Nanobody design against a bacterial DUF1841 family protein

Target, a DUF1841 family protein: MKKYDPHTAPVPEDWNLLDEAERIELIKRYHKKARVKLPNATLHAGIHTGVENQIAMGDETPVARTIERLLDEGLDRHDALHAVGAALAHHIHAIMANPETAPGEDAYYQELEALTARKWRES

Starting nanobody, numbered sequentially along the chain: QVQLVESGGGLVQPGGSLRLSCAASGFFFDFTIINWYRQVPGQGLEWVTSIDFEGTIQYADSVKGRFTVSRDNPKSTVSLQMNSLKPEDTGVYYCMAISLVSLEFKHWGQGTQVTVSS

Predicted complex (target, then binder):
Amino acid sequence: MKKYDPHTAPVPEDWNLLDEAERIELIKRYHKKARVKLPNATLHAGIHTGVENQIAMGDETPVARTIERLLDEGLDRHDALHAVGAALAHHIHAIMANPETAPGEDAYYQELEALTARKWRES
Amino acid sequence: QVQLVESGGGLVQPGGSLRLSCAASGFFFDFTIINWYRQVPGQGLEWVTSIDFEGTIQYADSVKGRFTVSRDNPKSTVSLQMNSLKPEDTGVYYCMAISLVSLEFKHWGQGTQVTVSS
Repeated sequence: MKKYDPHTAPVPEDWNLLDEAERIELIKRYHKKARVKLPNATLHAGIHTGVENQIAMGDETPVARTIERLLDEGLDRHDALHAVGAALAHHIHAIMANPETAPGEDAYYQELEALTARKWRES
Repeated sequence: QVQLVESGGGLVQPGGSLRLSCAASGFFFDFTIINWYRQVPGQGLEWVTSIDFEGTIQYADSVKGRFTVSRDNPKSTVSLQMNSLKPEDTGVYYCMAISLVSLEFKHWGQGTQVTVSS
């Protein structure tokens, strides 16, 4: 795949053929071309890539279903990616703070189930 | 296979220096958060330092000014330079990588022993 637009889900087969550096570069290129100013562009692209990877895994995670639900509730896809990305970042920080006792991936997935478009807009 | 291998530990006198290395393989190193922890005898696991994707660094108060972390993405390594070592720095030092591209986010190394003693 030659171009990435967060508003349109990439085809999983095309996404999975890219290595991580290619995925990150496509996402960074989108935000640069759209003139989005980011305080930490590589970290932002990294979180964004992580969410897209989880979507491309299909039913192995609840992320794709969470994105679809947030779209049905009225977020555009880019905002939905950011809402999931915030939960992922929160989970990463929890791991770093208490690495022996940090909750597993189930805690992250439970946070996703609690996301709503309303909570995201009000946050 | 994701692997992290620490090296560079050993016995040093108080006031001495050691340089630890953490070599990573099996994942995209440029997109990780690398952390150092230590297990001090009689205490639990203690966070020492972190270095993120952009090279932003944080240190525990107990090591600020004495320890310096750096990363070399082309070589897939993180180094921890430890200066002015004290007996309380004795412990097993572990690197831990957080990767966003796998189902399991957290990956530990095996640890390397640091002993600061006369």

All structures and binding effects described here are computed predictions, not experimental observations.

1. What does N35W/K106L, in CDR1 and CDR3, do to the starting nanobody? Prediction: The pair is deleterious, so the starting design remains the template, the best design so far. Binder N35 only grazes target M96, while binder K106 rests on target I95 and hydrogen-bonds to the backbone of P99. The variant has no reliable pose. Tryptophan may crowd the site, and leucine cannot donate a side-chain hydrogen bond, but either change could be responsible.

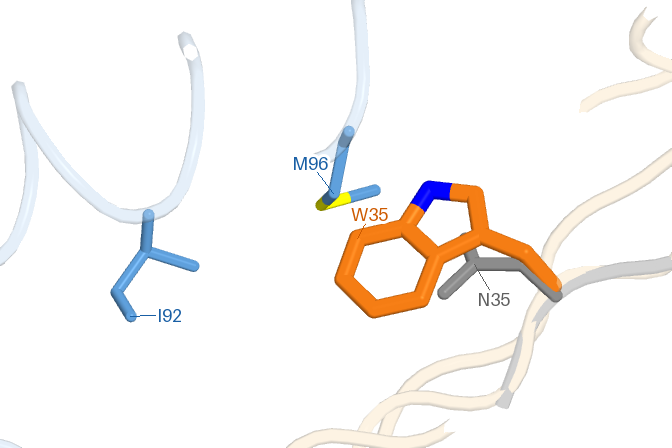
N35W overlaid on the template's pose near target I92 and M96, with the old side chain gray, the new one orange and target residues blue. Throughout, dashed lines are the polar contacts of just the one model drawn; a bond that most other predictions lack is treated as absent in the text.

2. How does Q58H in CDR2 fare? Prediction: It is neutral, and the template stays. Neither glutamine nor histidine holds a lasting contact with the target here, which may explain the indifference. Elsewhere, binder F31 gains target T42 and binder V101 gains target T49, while binder E54 and F105 give up some contacts.

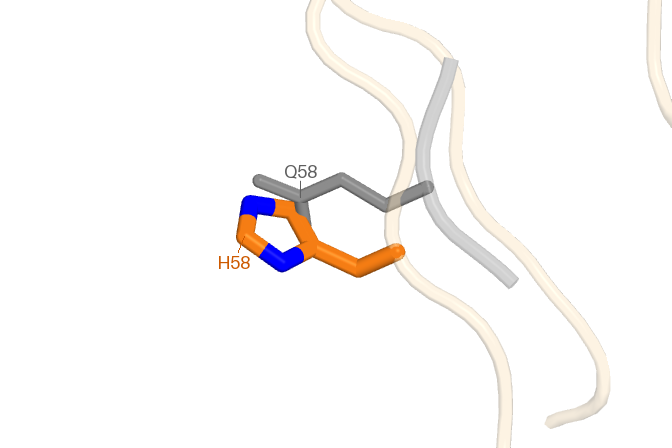
Q58H, with no target residue near enough to be drawn.

3. What follows from L100R/F105R in CDR3? Prediction: These changes are deleterious and are dropped. In the template, binder L100 lies against target I47, L88 and I92, and binder F105 against target L88, H91, I95, E105 and Y108. With both arginines, the nanobody cannot be placed with confidence. Burying charges on this largely nonpolar helical surface is probably costly.

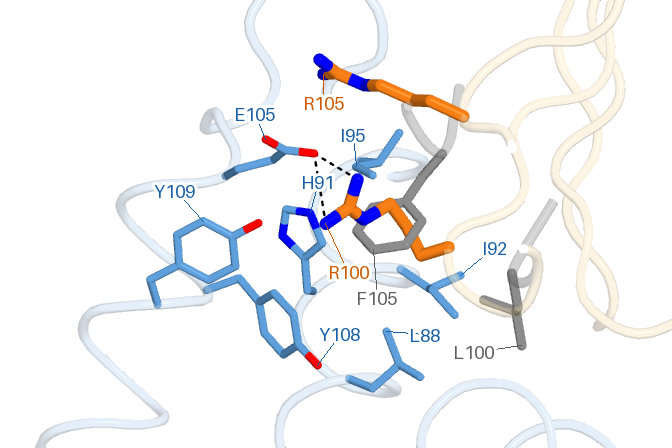
L100R/F105R beside target L88, H91, I92, I95, E105 and Y108.

4. What is the effect of L100F/K106D, also in CDR3? Prediction: The effect is deleterious, leaving the template as it is. No dependable pose emerges. Phenylalanine keeps binder position 100 hydrophobic, whereas aspartate reverses the charge at 106 and cannot donate lysine's hydrogen bond to the backbone of target P99. That makes K106D a plausible suspect, though the pair does not separate the two.

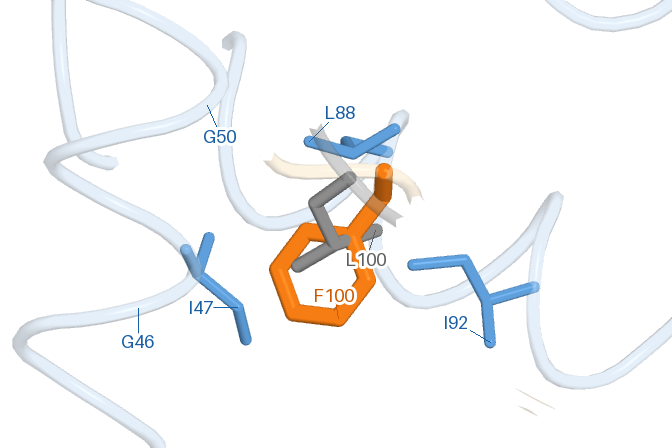
L100F among target G46, I47, G50, L88 and I92.

5. Does I98L in CDR3 matter? Prediction: This swap is neutral and is not kept. Binder I98 touches target I92, I95 and M96; leucine retains I95 and M96, and binder L103 picks up target T61. A hydrophobic side chain of the same size seems to serve about equally well.

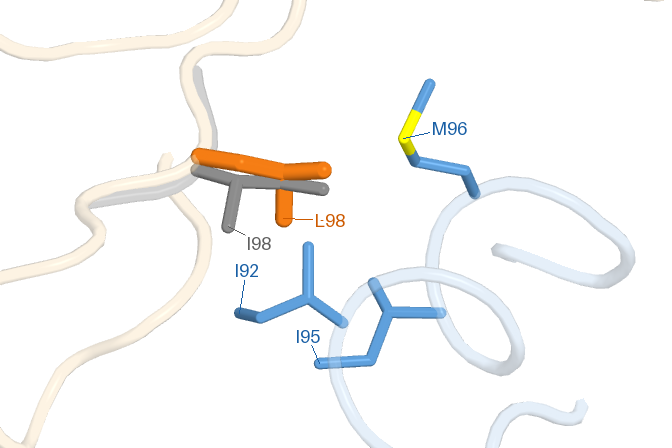
I98L next to target I92, I95 and M96.

6. What happens with F53S/F105K, in CDR2 and CDR3? Prediction: The combination is deleterious, and the template stands. Binder F53 normally meets target L43, and binder F105 covers the patch around target L88 and H91. The variant's placement is uncertain, perhaps because neither a small serine nor a charged lysine replaces a ring's nonpolar surface.

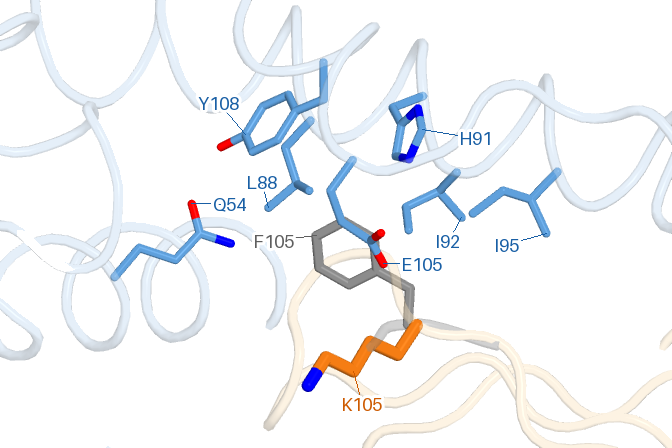
F105K overlaid on the template's pose, near target L88, H91, I95, E105 and Y108.

7. How does F28L/L103I, in CDR1 and CDR3, compare with the template? Prediction: It is neutral and is set aside. Binder F28 spans target E20, A21 and I24, whereas leucine reaches only E20. At binder position 103, isoleucine touches target M57 just as leucine does. Binder E54 also loses its hydrogen bond to the backbone of target T42. The contacts do not explain why these losses carry no clear cost.

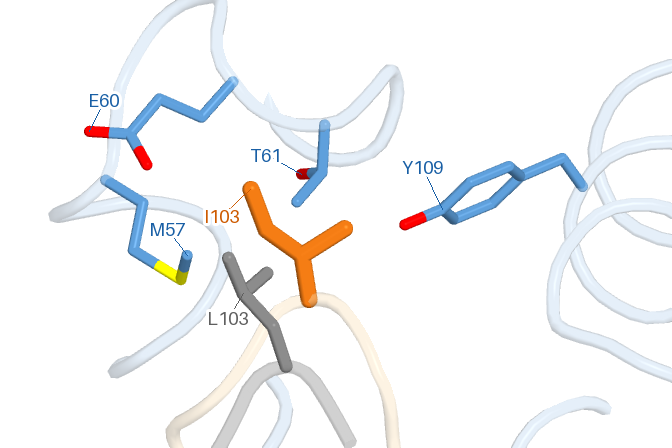
L103I near target M57, E60, T61 and Y109.

8. What comes of F28Y/L103G in the same loops? Prediction: The pair is beneficial and becomes the template. Binder Y28 keeps the contacts with target E20, A21 and I24 and adds a hydrogen bond to E20 through its own backbone. Binder G103 merely brushes target N53, Q54 and M57, where leucine leaned on M57.

The pose shifts: binder F31, W47 and D52 gain target T42, P99 and M96, respectively. Binder L45 leaves target E100, and binder Y37 and E54 lose hydrogen bonds to the target backbone. Glycine's flexibility may let the nanobody settle differently, but neither change can be credited alone.

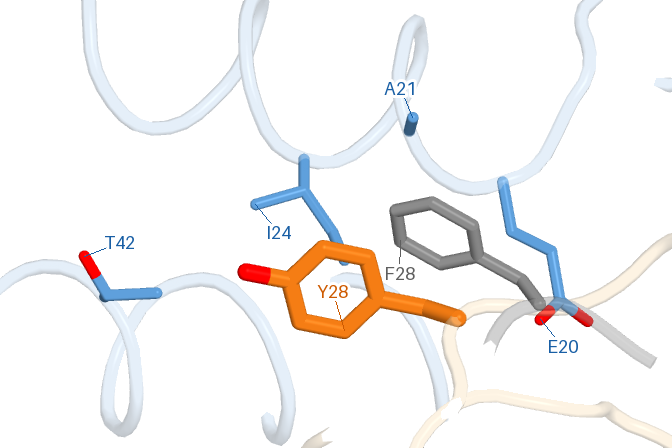
F28Y beside target E20, A21, I24 and T42.

9. What does F53V/I98D, in CDR2 and CDR3, do to this template? Prediction: It is strongly deleterious and is discarded. In the shifted pose, binder F53 sits on target M96 and binder I98 on target I95. The variant yields no trustworthy pose. Valine has less reach than phenylalanine, and aspartate would put a charge against a hydrophobic side chain, so both may contribute.

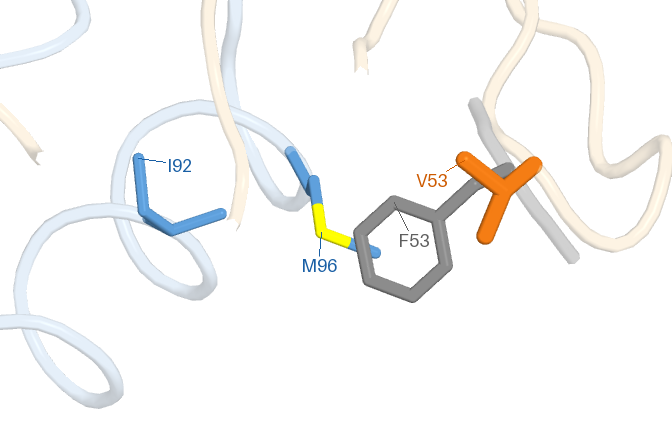
F53V overlaid on the template's pose, near target I92 and M96.

10. What about F53S on its own? Prediction: The single change is deleterious, so phenylalanine stays. Replacing the binder ring that rests on target M96 is enough to leave the pose unresolved. Together with steps 6 and 9, this suggests that position 53 needs nonpolar bulk.

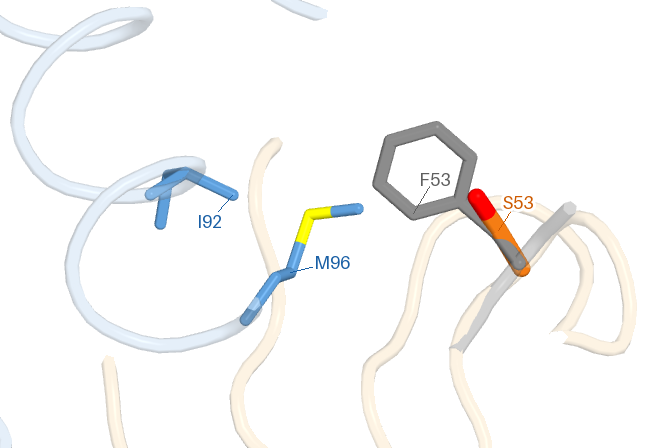
F53S overlaid on the template's pose, near target I92 and M96.

11. How does S50A/S99K, in CDR2 and CDR3, turn out? Prediction: Together they are deleterious, and neither is retained. Binder S50 contacts target P99, while binder S99 scarcely reaches target E20. A lysine might seem a natural partner for that glutamate, yet the variant has no reliable pose. Lysine may not fit, or the hydroxyl at 50 may matter; the contacts do not settle it.

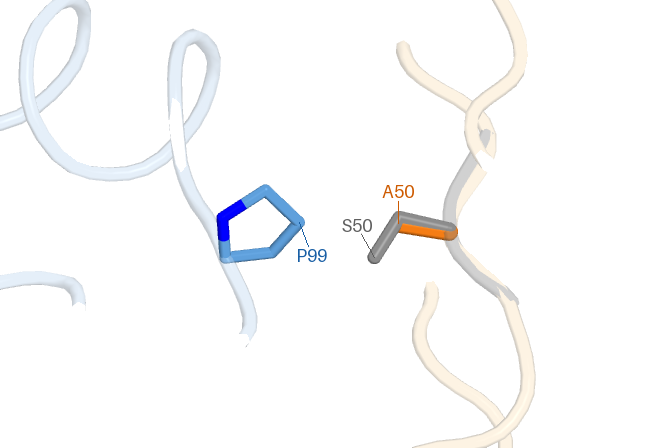
S50A overlaid on the template's pose, next to target P99.

12. What is the result of Y28L in CDR1? Prediction: This change is deleterious, and tyrosine remains. Binder L28 preserves the backbone hydrogen bond and packing with target E20 but loses A21 and I24. The ring's wider coverage probably helps in this pose, although leucine was tolerated in step 7, with a different template and a second change.

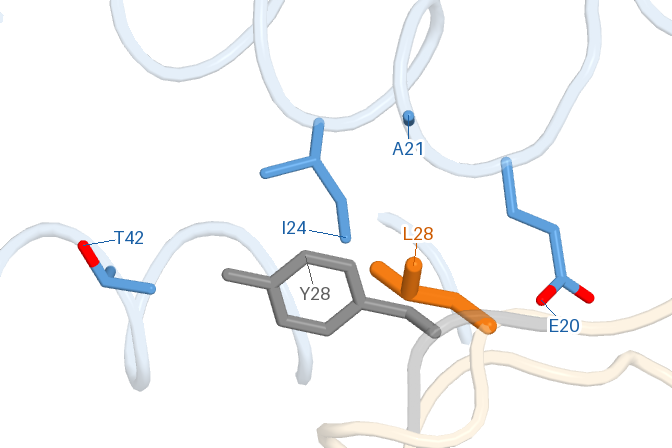
Y28L beside target E20, A21, I24 and T42.

13. How does Q58H fare on the current template? Prediction: It is strongly beneficial and is carried forward. Binder Q58 now reaches the target, hydrogen-bonding to the backbone of M96 and touching P99. Histidine keeps P99 and bonds to the backbone of A97 instead. Binder I33, F53 and E54 also gain target I95, I92 and M96, respectively. The ring may seat this side of the nanobody more snugly. The same change was neutral in step 2, probably because position 58 was then out of contact.

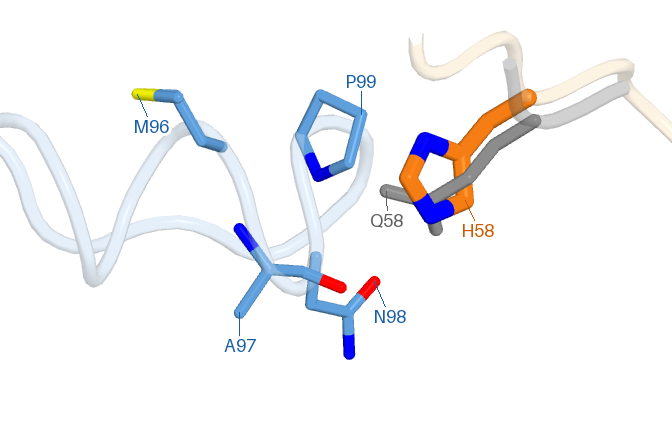
Q58H beside target M96, A97, N98 and P99.

14. What does I33L in CDR1 do? Prediction: The swap is deleterious, so the template keeps isoleucine. Both binder side chains touch target I95 and M96, and the contacts therefore offer no explanation. Isoleucine's branching near the backbone may simply fit better.

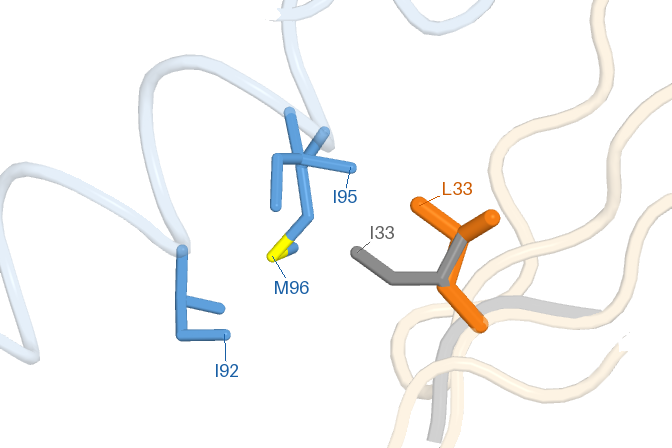
I33L near target I92, I95 and M96.

15. What follows from F31S/F105R, in CDR1 and CDR3? Prediction: The pair is strongly deleterious and is rejected. Binder F31 trades packing on target T42, L43 and G46 for a serine hydrogen bond to target E20. Binder F105 trades target L88, H91, I92, E105 and Y108 for an arginine salt bridge to E105. The pose moves, and binder I33, W47 and S50 lose contacts, although binder Y37 gains target P99. The new polar bonds apparently cannot make up for the lost aromatic packing.

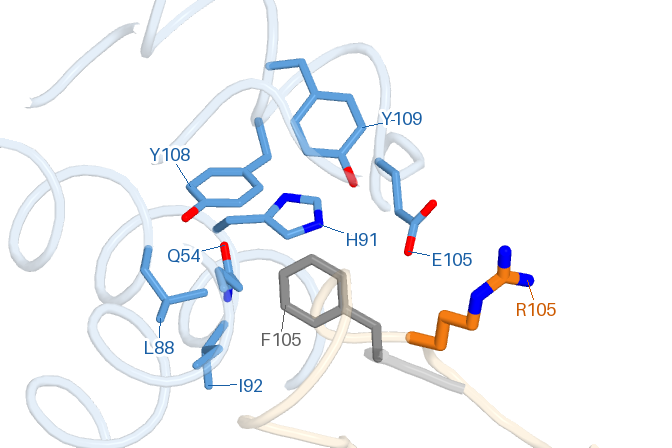
F105R among target L88, H91, I92, E105 and Y108.

16. What is the effect of L100F/E104K in CDR3? Prediction: The pair is beneficial and becomes the template. Binder F100 keeps leucine's contacts with target G46, I47 and I92 and extends to L43 and L88. At binder position 104, lysine, like glutamate, only skims target M57. Fuller packing between the helices is a likely reason, but the charge reversal is not tested separately. L100F also appeared in step 4, so its companion change or the earlier template may explain that loss.

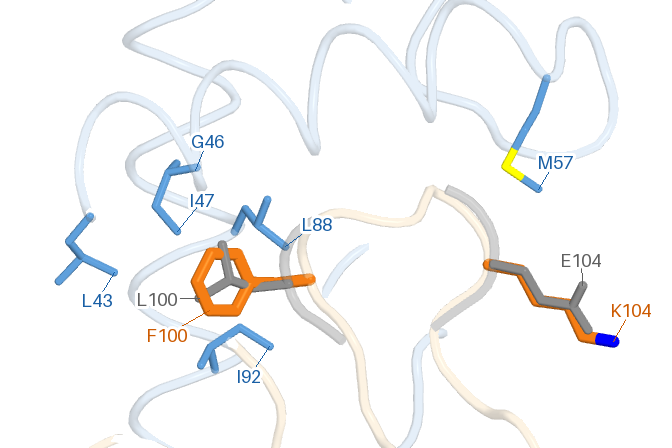
L100F/E104K with target L43, G46, I47, M57, L88 and I92.

The best design carries F28Y/Q58H/L100F/L103G/E104K. It is predicted to be a large improvement on the start, with a confidently modelled interface.

Final nanobody: QVQLVESGGGLVQPGGSLRLSCAASGFYFDFTIINWYRQVPGQGLEWVTSIDFEGTIHYADSVKGRFTVSRDNPKSTVSLQMNSLKPEDTGVYYCMAISFVSGKFKHWGQGTQVTVSS

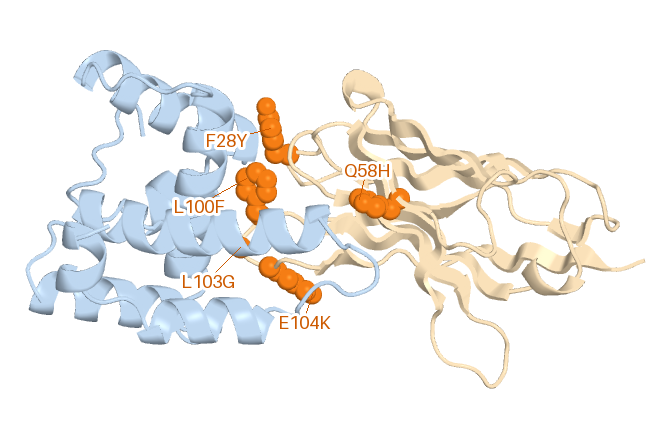
The final complex, with the target pale blue, the binder pale orange and side chains that differ from the start as orange spheres.

For this target, the predictions favor broad hydrophobic and aromatic coverage of the helices. Binder F100 lies against target L43, G46, I47, L88 and I92, with binder F53 on target L43, I92 and M96 and binder F105 on target L88, H91, E105 and Y108. Binder Y28 and F31 cover the surface around target I24. Near target I95, the binder does better with isoleucine than leucine at 33, while either served at 98 in the starting pose. Histidine at binder position 58 is favored once the pose brings it to target P99. Glycine at 103 and lysine at 104 are supported only as members of pairs.

The predictions argue against serine at binder position 53 and, in the final pose, leucine at 28. On the evidence of paired changes, they also disfavor charges at 98, 100 and 105, a small polar residue at 31, and giving up aromatic packing for a hydrogen bond or salt bridge.